Mutations in a minibinder against ribosomal protein uL10

The binder covered a largely helical, leucine-rich surface of large ribosomal subunit protein uL10 from Pseudomonadota, together with a neighbouring patch of strands and loops bearing acidic side chains. It was a 69-residue minibinder that met this surface with two helices. All structures and binding effects described here were computed, and none was measured.

Target sequence: MSLSIDQKKTVVTEVTQMLSAAQAAVLAEYRGLTVAQITELRTEARNLGVDVRVVKNTLARRCVADSNFECLTDHFTGPLMISSSEDPVAVAKLVSKFAKDNEELKITIGAMNGDLLDISAIQALAKLPGREELLATLVGTMAAPMTKLVQTLNEVPSKFVRTLAAVRDSRPDEQAA

Starting binder sequence: SLRGRVLALMEQIRISHEQNQAMLQREVDAAQAEGGEDGEELVRALRAEMNIAEIAYRALMMMLTKMLQ

Predicted structure:
């Protein structure tokens, strides 16, 4: 039997609350995933503190209305799953890694702070250090780890700019050390 | 202190991001001045990279700000 009107209201309430607590959400096509693959995804999601939910698109559109995720409204097409978290890096890492290893999961689009995130933006977020890595860096108090964090942020913007800098550093008249 | 180290890292990241965005904007301006179909395509690619960098910057700063709370 399909969901009753009370059950639909409960789903809308739960998903709306889930999204109101989230900083980022990612939509992915999940058709073709096996039960074993879905179980693995949900296990890893729990470890990362990411909520994963499959919701009918008509209900999902109601959940994102009048919220920071309203930009997703027109992107609810086909069978989708919603991954969301207070940690946008955790969401991005989860879906990017799983999609790499499991071609049946196809990332559609994401949202953060009212803006749409295309696949390139989601992949850039996935390269950032997670909360635990940041804490380890900050506790360690070593200059090299902090420098590496700044360099990681700079590498997200443009490979073109990094290439120009590298060419300048390899000056043609420099002697061999 | 941890709070002091978070604030110092946030300031370093802010400065580096602002400098990188300024550099990318200069490349956009140069591509616009060049014009043509190739210039317009380069402008679109550079602006896309500036937007991705802004998204990553905002996410990282959000995470660091939560550590202060």
């Amino acid at each position: 039997m399909s969901l009753s009107i009370d059950q639909k209201k409960t789903v809308v309430t739960e998903v709306t609350q889930m999204l109101s607590a989230a900083q980022a959400a990612v939509l992915a096509e999940y058709r073709g995933l096996t039960v074993a693959q879905i179980t693995e995804l949900r296990t890893e999601a729990r470890n990362l503190g990411v909520d994963v939910r499959v919701v009918k698109n008509t209900l999902a559109r109601r959940c994102v209305a009048d919220s920071n995720f309203e930009c997703l409204t027109d992107h609810f097409t086909g069978p989708l799953m919603i991954s969301s978290s207070e940690d946008p890096v955790a969401v991005a890492k989860l879906v990017s890694k799983f999609a790499k290893d499991n071609e049946e999961l196809k990332i559609t689009i994401g949202a953060m702070n009212g803006d749409l995130l295309d696949i390139s933006a989601i992949q850039a977020l996935a390269k950032l250090p997670g909360r635990e890595e940041l804490l380890a860096t900050l506790v360690g108090t070593m200059a090299a780890p902090m420098t590496k964090l700044v360099q990681t942020l700079n590498e997200v913007p443009s490979k073109f700019v990094r290439t120009l800098a590298a060419v300048r550093d390899s000056r043609p008249d420099e002697q061999a050390a | 202190s941890l709070r002091g180290r978070v604030l110092a890292l946030m300031e370093q990241i802010r400065i580096s991001h602002e400098q990188n965005q300024a550099m990318l904007q200069r490349e956009v301006d140069a591509a616009q001045a060049e014009g043509g179909e190739d210039g317009e395509e380069l402008v679109r690619a550079l602006r896309a990279e500036m937007n991705i960098a802004e998204i990553a910057y905002r996410a990282l700063m959000m995470m660091l700000t939560k550590m202060l709370q």

At the start, binder helix 1 lay against target Leu138, Met146 and Asn154, while helix 2 ran from target Pro157 past Leu128 to Leu134. Every mutant was made in the binder and compared with the current lead, initially the starting design.

L2F+Q12R+L42K ranked better and became the current lead. In helix 1, Leu2 had touched only target Leu138, whereas Phe2 also reached Leu135, plausibly burying more hydrophobic surface. Arg12, like the glutamine before it, only grazed the target, and position 42 in helix 2 made no lasting contact. The three contributions were not separated.

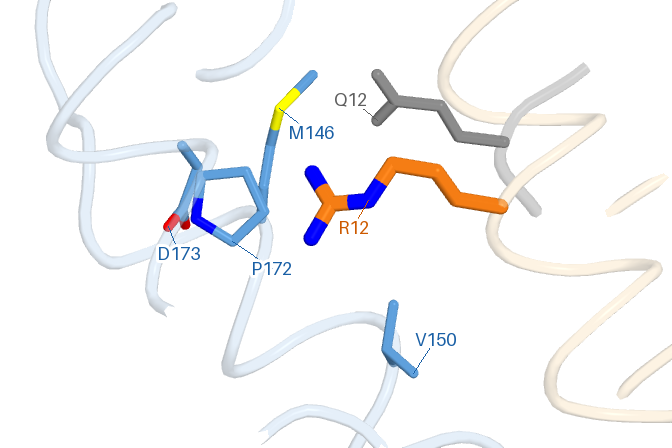
Q12R is shown with the old side chain in gray, the new one in orange, and target residues including Met146 and Val150 in blue. Only one of the repeated predictions is pictured each time, with dashes for its possible hydrogen bonds; the text follows the consensus of the predictions, so the two can differ.

For L60F+M67L, the predicted effect was strongly negative. In helix 2, Phe60 kept the leucine's contact with target Leu134 and added Pro129 and Leu153. Leu67, however, retained only target Leu135, losing Arg131 and Leu134. The shorter, branched side chain may have lacked methionine's reach, or the new ring may have crowded its site.

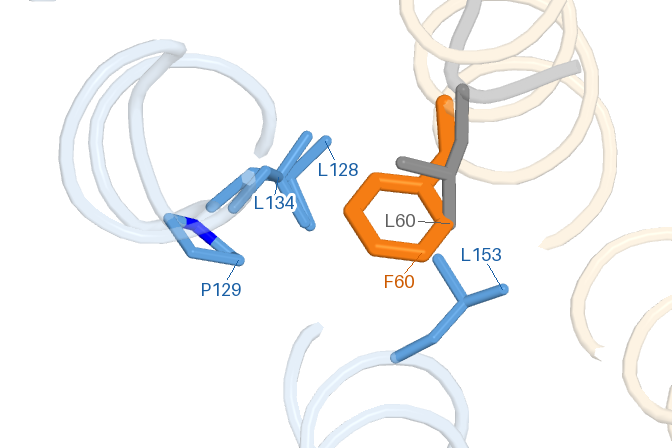
L60F is shown with target Leu128, Pro129, Leu134 and Leu153.

R12Y+L46N+Y57W ranked far worse. Tyr12 settled against target Val150, Asn46 brushed target Lys159 where leucine had made no steady contact, and Trp57 lay on target Leu153 as tyrosine had. These contacts did not explain the decline.

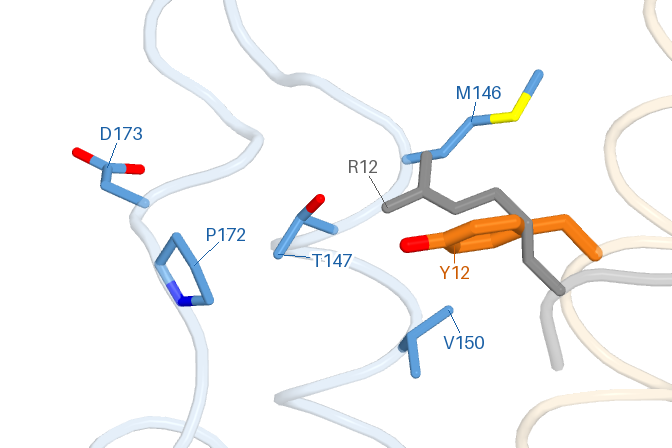
R12Y is shown near target Met146, Thr147 and Val150.

With L9W+Q19L, the modelled interface deteriorated sharply. Leu9 in helix 1 had rested on target Leu138 and Met146. Trp9 kept the former and reached target Thr137, Leu153, Val156 and Pro157, but the binder moved and its Arg5 lost hydrogen bonds to the target backbone. The indole was perhaps too large for the original fit. Position 19 stayed off the interface.

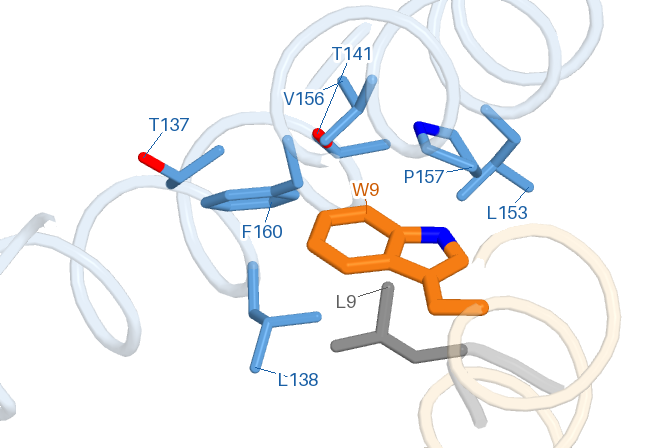
L9W is shown with target Thr137, Leu138, Leu153, Val156 and Pro157.

I52Y+A59T+M63V was predicted to be very harmful. Along helix 2, Ile52 had contacted target Ser120 and Ala121, Ala59 target Met112, and Met63 target Val89 and Leu134. The mutant could not be placed reliably, so its contacts were unknown. Threonine and valine both branch close to the backbone and may have weakened the helix.

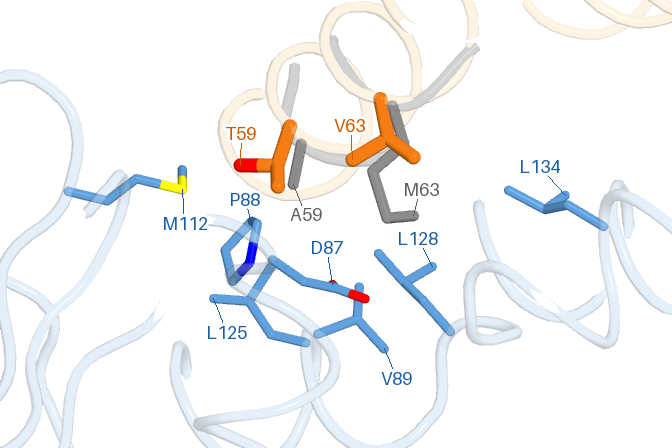
M63V and A59T are overlaid on the earlier pose, near target Val89, Met112 and Leu134.

R12V+E49F+A53W fell far below the current lead in rank. Val12 met target Val150, Phe49 added target Val156 and Phe160 to the glutamate's contact with Pro157, and Trp53 reached target Ala124, Val156 and Pro157 where alanine had skimmed Leu153. Despite these gains, binder Ile55 left target Leu125, suggesting that the bulky rings disturbed the seating of helix 2.

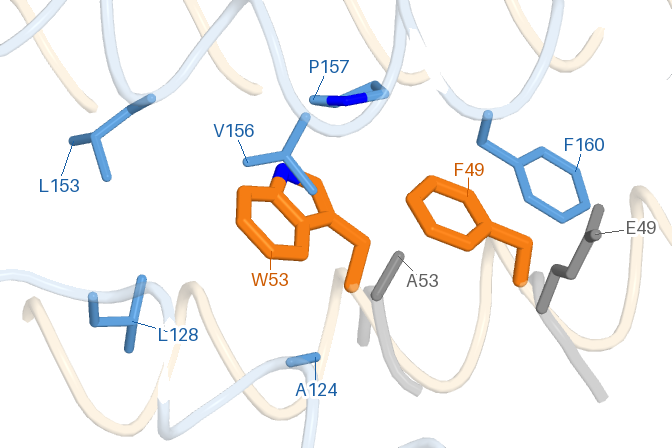
E49F and A53W are shown with target Ala124, Val156, Pro157 and Phe160.

The predicted effect of R5I+A53L+L60K was heavily negative. Ile5 touched target Met142 in a shifted pose, but its side chain could not replace arginine's hydrogen bonds to the backbone of target Leu138 and Val139. Leu53 found no steady partner. Lys60 exchanged target Leu134 for Leu128, probably bringing a charge into unfavorably nonpolar surroundings.

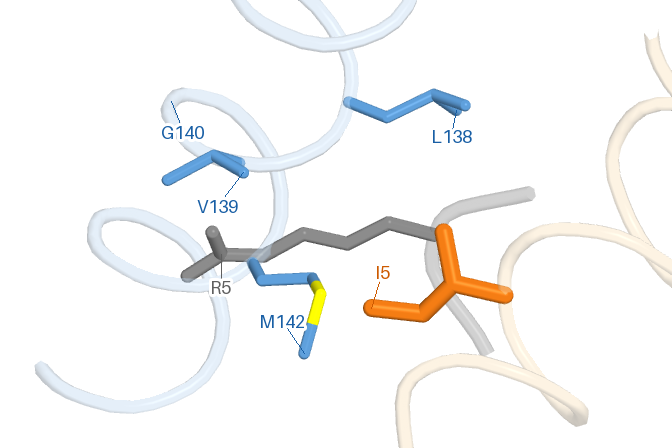
R5I is shown with target Leu138, Val139, Gly140 and Met142.

R12N+A59M ranked much worse, and no dependable binding pose emerged. Arg12 had only grazed target Met146, whereas Ala59 had sat directly against target Met112. A lack of room for methionine at position 59 was one possible cause.

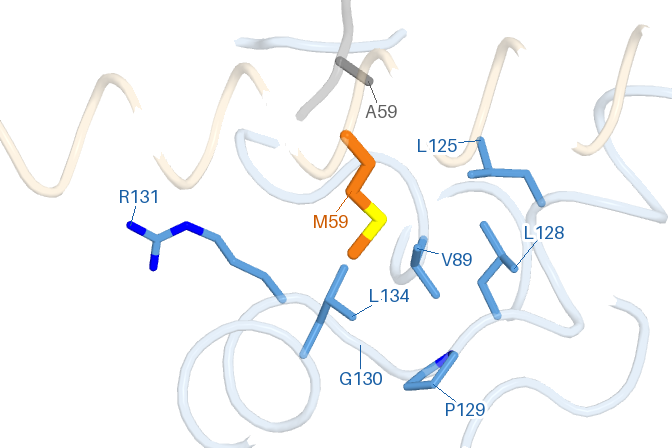
A59M is shown among target Val89, Leu125, Leu128 and Leu134.

I55P+Y57F caused the modelled interface to deteriorate greatly. Ile55 had bridged target Leu117 and Leu125, while Pro55 kept only the first. Proline also lacks the backbone hydrogen needed within a helix and may have distorted helix 2. The ring at position 57 moved from target Leu153 to Phe160.

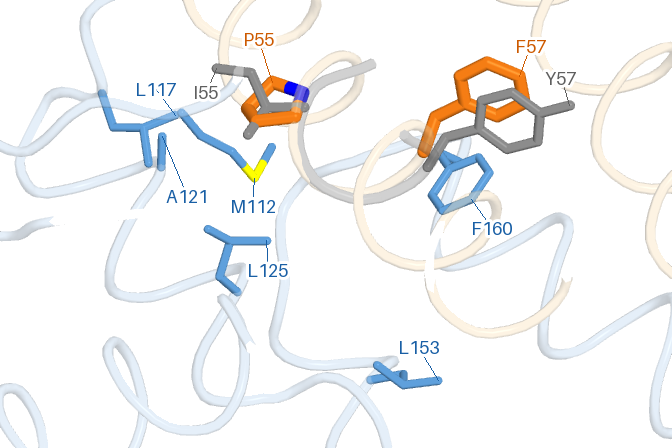
I55P and Y57F are shown with target Leu117, Leu125, Leu153 and Phe160.

I52T+A56V was predicted to be harmful. The smaller, polar Thr52 only skimmed target Ser120 and Ala121, where isoleucine had fitted closely. Val56 added target Ala124 to alanine's contact with Leu128. Elsewhere, binder Val6 and Leu9 left target Leu138 and binder Leu60 left target Leu134, suggesting a looser fit overall.

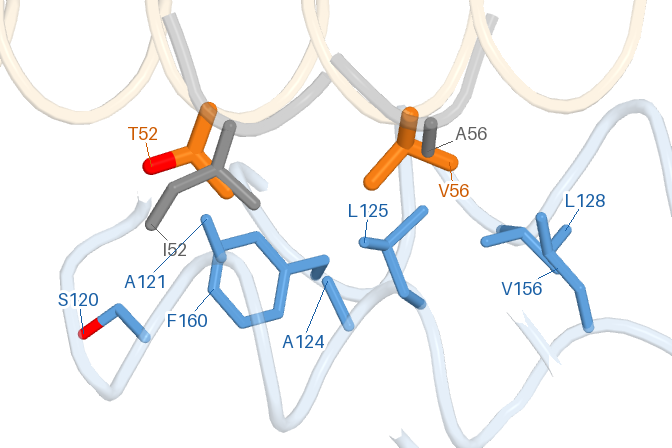
A56V and I52T are shown with target Ser120, Ala121, Ala124 and Leu128.

A48H+A56Q had a positive predicted effect and was carried forward. Ala48 had made no steady contact, but His48 hydrogen-bonded to target Asp118. Gln56 stayed against target Leu128, met Ala124 and formed a hydrogen bond to its backbone. Both longer side chains apparently reached polar groups inaccessible to alanine. The pose also shifted, bringing binder Arg12 onto target Val150.

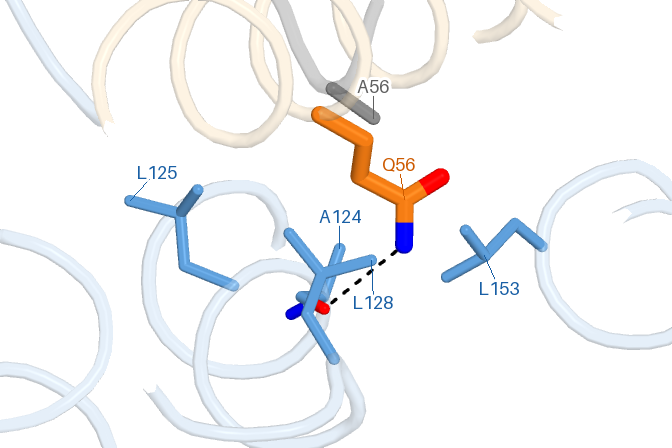
A56Q is shown with target Ala124, Leu125, Leu128 and Leu153.

R12Q+E49L+I55F ranked far worse than this new lead. Arg12 had rested on target Val150 and Ile55 on target Leu117 and Leu125, while Glu49 had no stable partner. The mutant's position on the target was too uncertain for new contacts to explain the result.

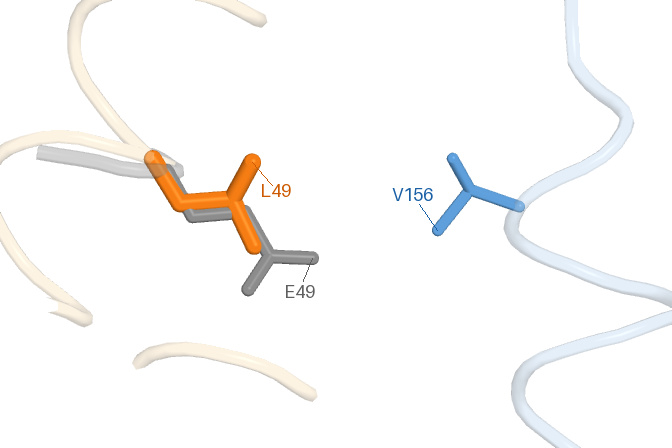
E49L is overlaid on the earlier pose, beside target Val156.

With E27M+M63Q+M67F, the modelled interface improved, and this mutant became the current lead. Glu27 in helix 1 had made no lasting contact, whereas Met27 lay on a mostly hydrophobic patch of target Phe160, Thr163, Leu164 and Val167. In helix 2, Gln63 gave up target Val89, kept Leu134 and hydrogen-bonded to Asp87. Phe67 added target Arg131 and Leu138 to methionine's contacts with Leu134 and Leu135. Each side chain seemed suited to its surroundings, but the pose moved too, and none could be credited alone.

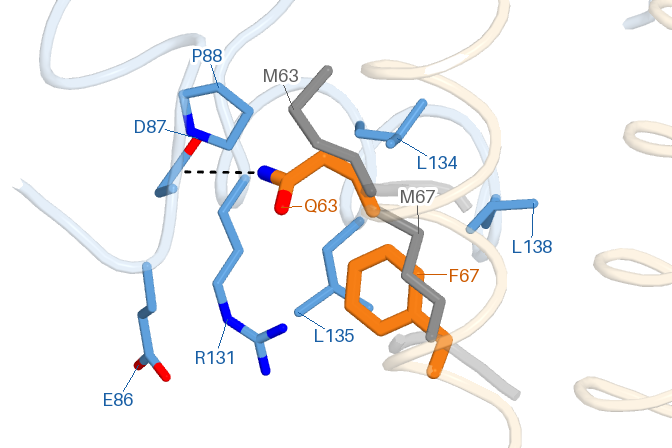
M63Q and M67F are shown with target Asp87, Arg131, Leu134, Leu135 and Leu138.

M27L+Q56D+L64D was predicted to be severely harmful and yielded no reliable pose. Asp56 could not donate glutamine's hydrogen bond to target Ala124, and Asp64 replaced a leucine that had touched target Leu134. Burying these charges was probably costly. Whether leucine could cover the patch held by binder Met27 remained unknown.

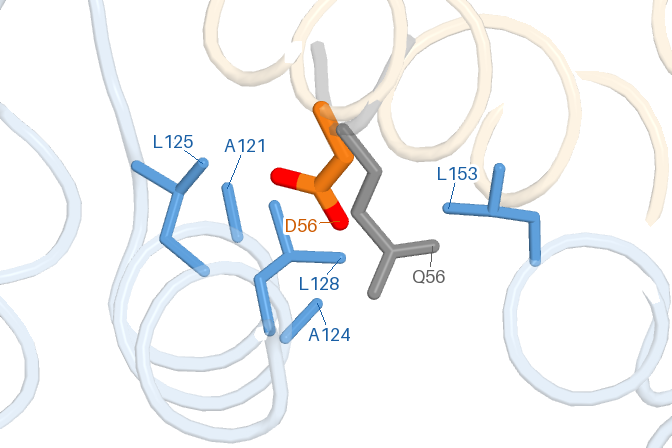
Q56D is overlaid on the earlier pose, near target Ala124, Leu128 and Leu153.

R12Q+H48K+Q56V ranked worse. Lys48 replaced histidine's hydrogen bond with a salt bridge to target Asp118 and also bonded to target Ser120. However, Gln12 lost the hydrogen bond that arginine now made to target Thr147, and Val56 lost both the bond to target Ala124 and the contact with Leu153. These losses may have outweighed the new charge pair.

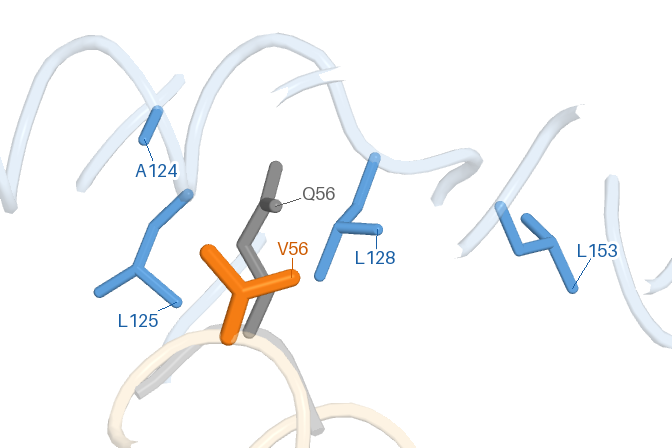
Q56V is shown with target Ala124, Leu125, Leu128 and Leu153.

For S16L+Q56V+L60F, the modelled interface deteriorated substantially. Ser16 in helix 1 had hydrogen-bonded to target Asn154, which leucine merely brushed. Val56 kept glutamine's packing partners without its hydrogen bond, while Phe60 added target Leu128 and Pro129. The extra nonpolar contact apparently did not compensate for the missing polar ones.

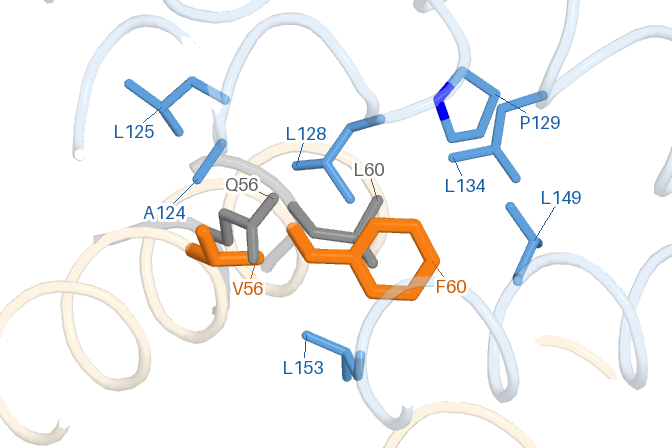
L60F and Q56V are shown with target Ala124, Leu128, Pro129, Leu134 and Leu153.

R26Q+I55F+M62T had a negative predicted effect. Gln26 removed a positive charge close to target Arg171, but also lost contact with that residue and Val167. Phe55 kept target Leu117 and traded Leu125 for Met112 and Asp115. Met62 had lain against target Gln23 and Pro88, whereas the shorter Thr62 made only glancing contacts. Lost packing may have cancelled any relief from repulsion.

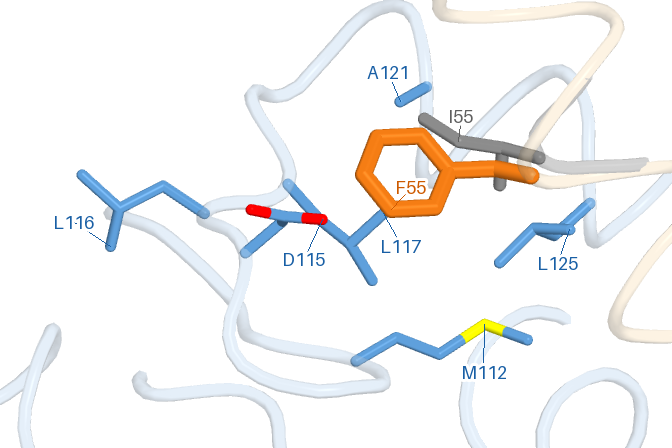
I55F is shown with target Met112, Asp115, Leu117 and Leu125.

E49V+F67I ranked far worse. Val49 kept target Phe160 and exchanged Pro157 for Val156, while Ile67 lost the ring's contact with target Arg131. Binder Phe2, Arg5 and Leu9 also lost contacts around target Leu138, so the aromatic ring may have helped to seat both helices.

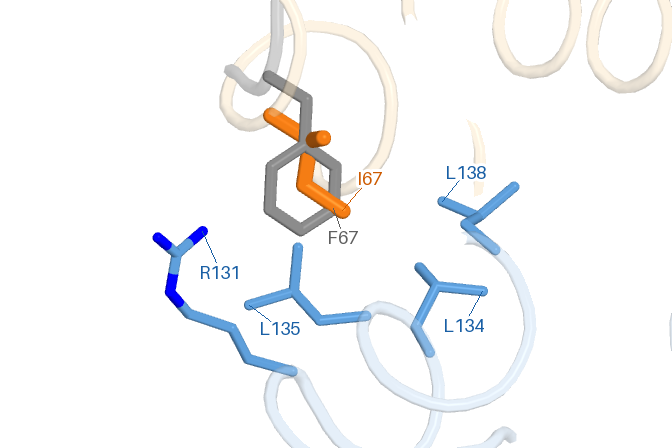
F67I is shown with target Arg131, Leu134, Leu135 and Leu138.

The best design overall therefore carried L2F+Q12R+E27M+L42K+A48H+A56Q+M63Q+M67F. It ranked far better than the starting design, and its interface was predicted with confidence.

Final binder sequence: SFRGRVLALMERIRISHEQNQAMLQRMVDAAQAEGGEDGEEKVRALRHEMNIAEIQYRALMMQLTKFLQ

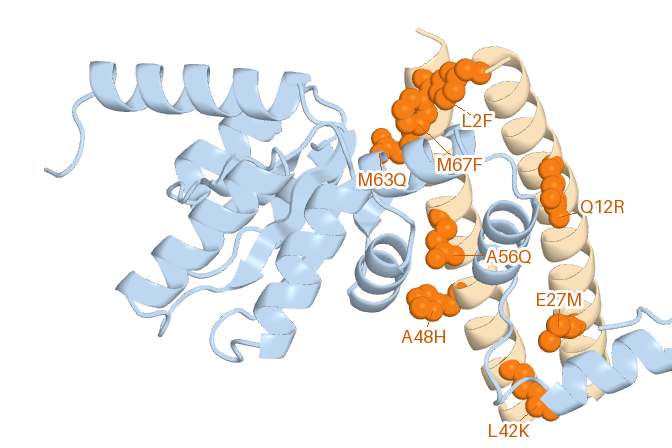
The final complex is shown with the target in pale blue, the binder in pale orange, and side chains that differ from the start as orange spheres.

The predictions favored a binder with hydrophobic side chains over the target's nonpolar helical surface. Binder Phe2, Val6, Leu9, Leu60, Leu64 and Phe67 covered the region around target Leu134, Leu135 and Leu138. Binder Ile55 spanned target Leu117 and Leu125, a small Ala59 fitted against target Met112, and a flexible Met27 extended the interface to the patch around target Phe160.

Around these patches, the predictions favored polar side chains able to reach specific partners. Binder Arg5 and Gln56 hydrogen-bonded to the target backbone. Binder Arg12, Ser16, His48 and Gln63 bonded to target Thr147, Asn154, Asp118 and Asp87, respectively, and binder Arg58 formed a salt bridge with target Asp115.

Because mutations always came in groups, the cautions for single positions remained inferences. The predictions disfavored binders with large rings at positions 9, 53, 55 or 60, larger residues at 59, charges at 60 or 64, and proline within helix 2. They also went against valine or aspartate at 56, leucine or isoleucine at 67, and nonpolar replacements for the hydrogen-bonding residues at 5 and 16.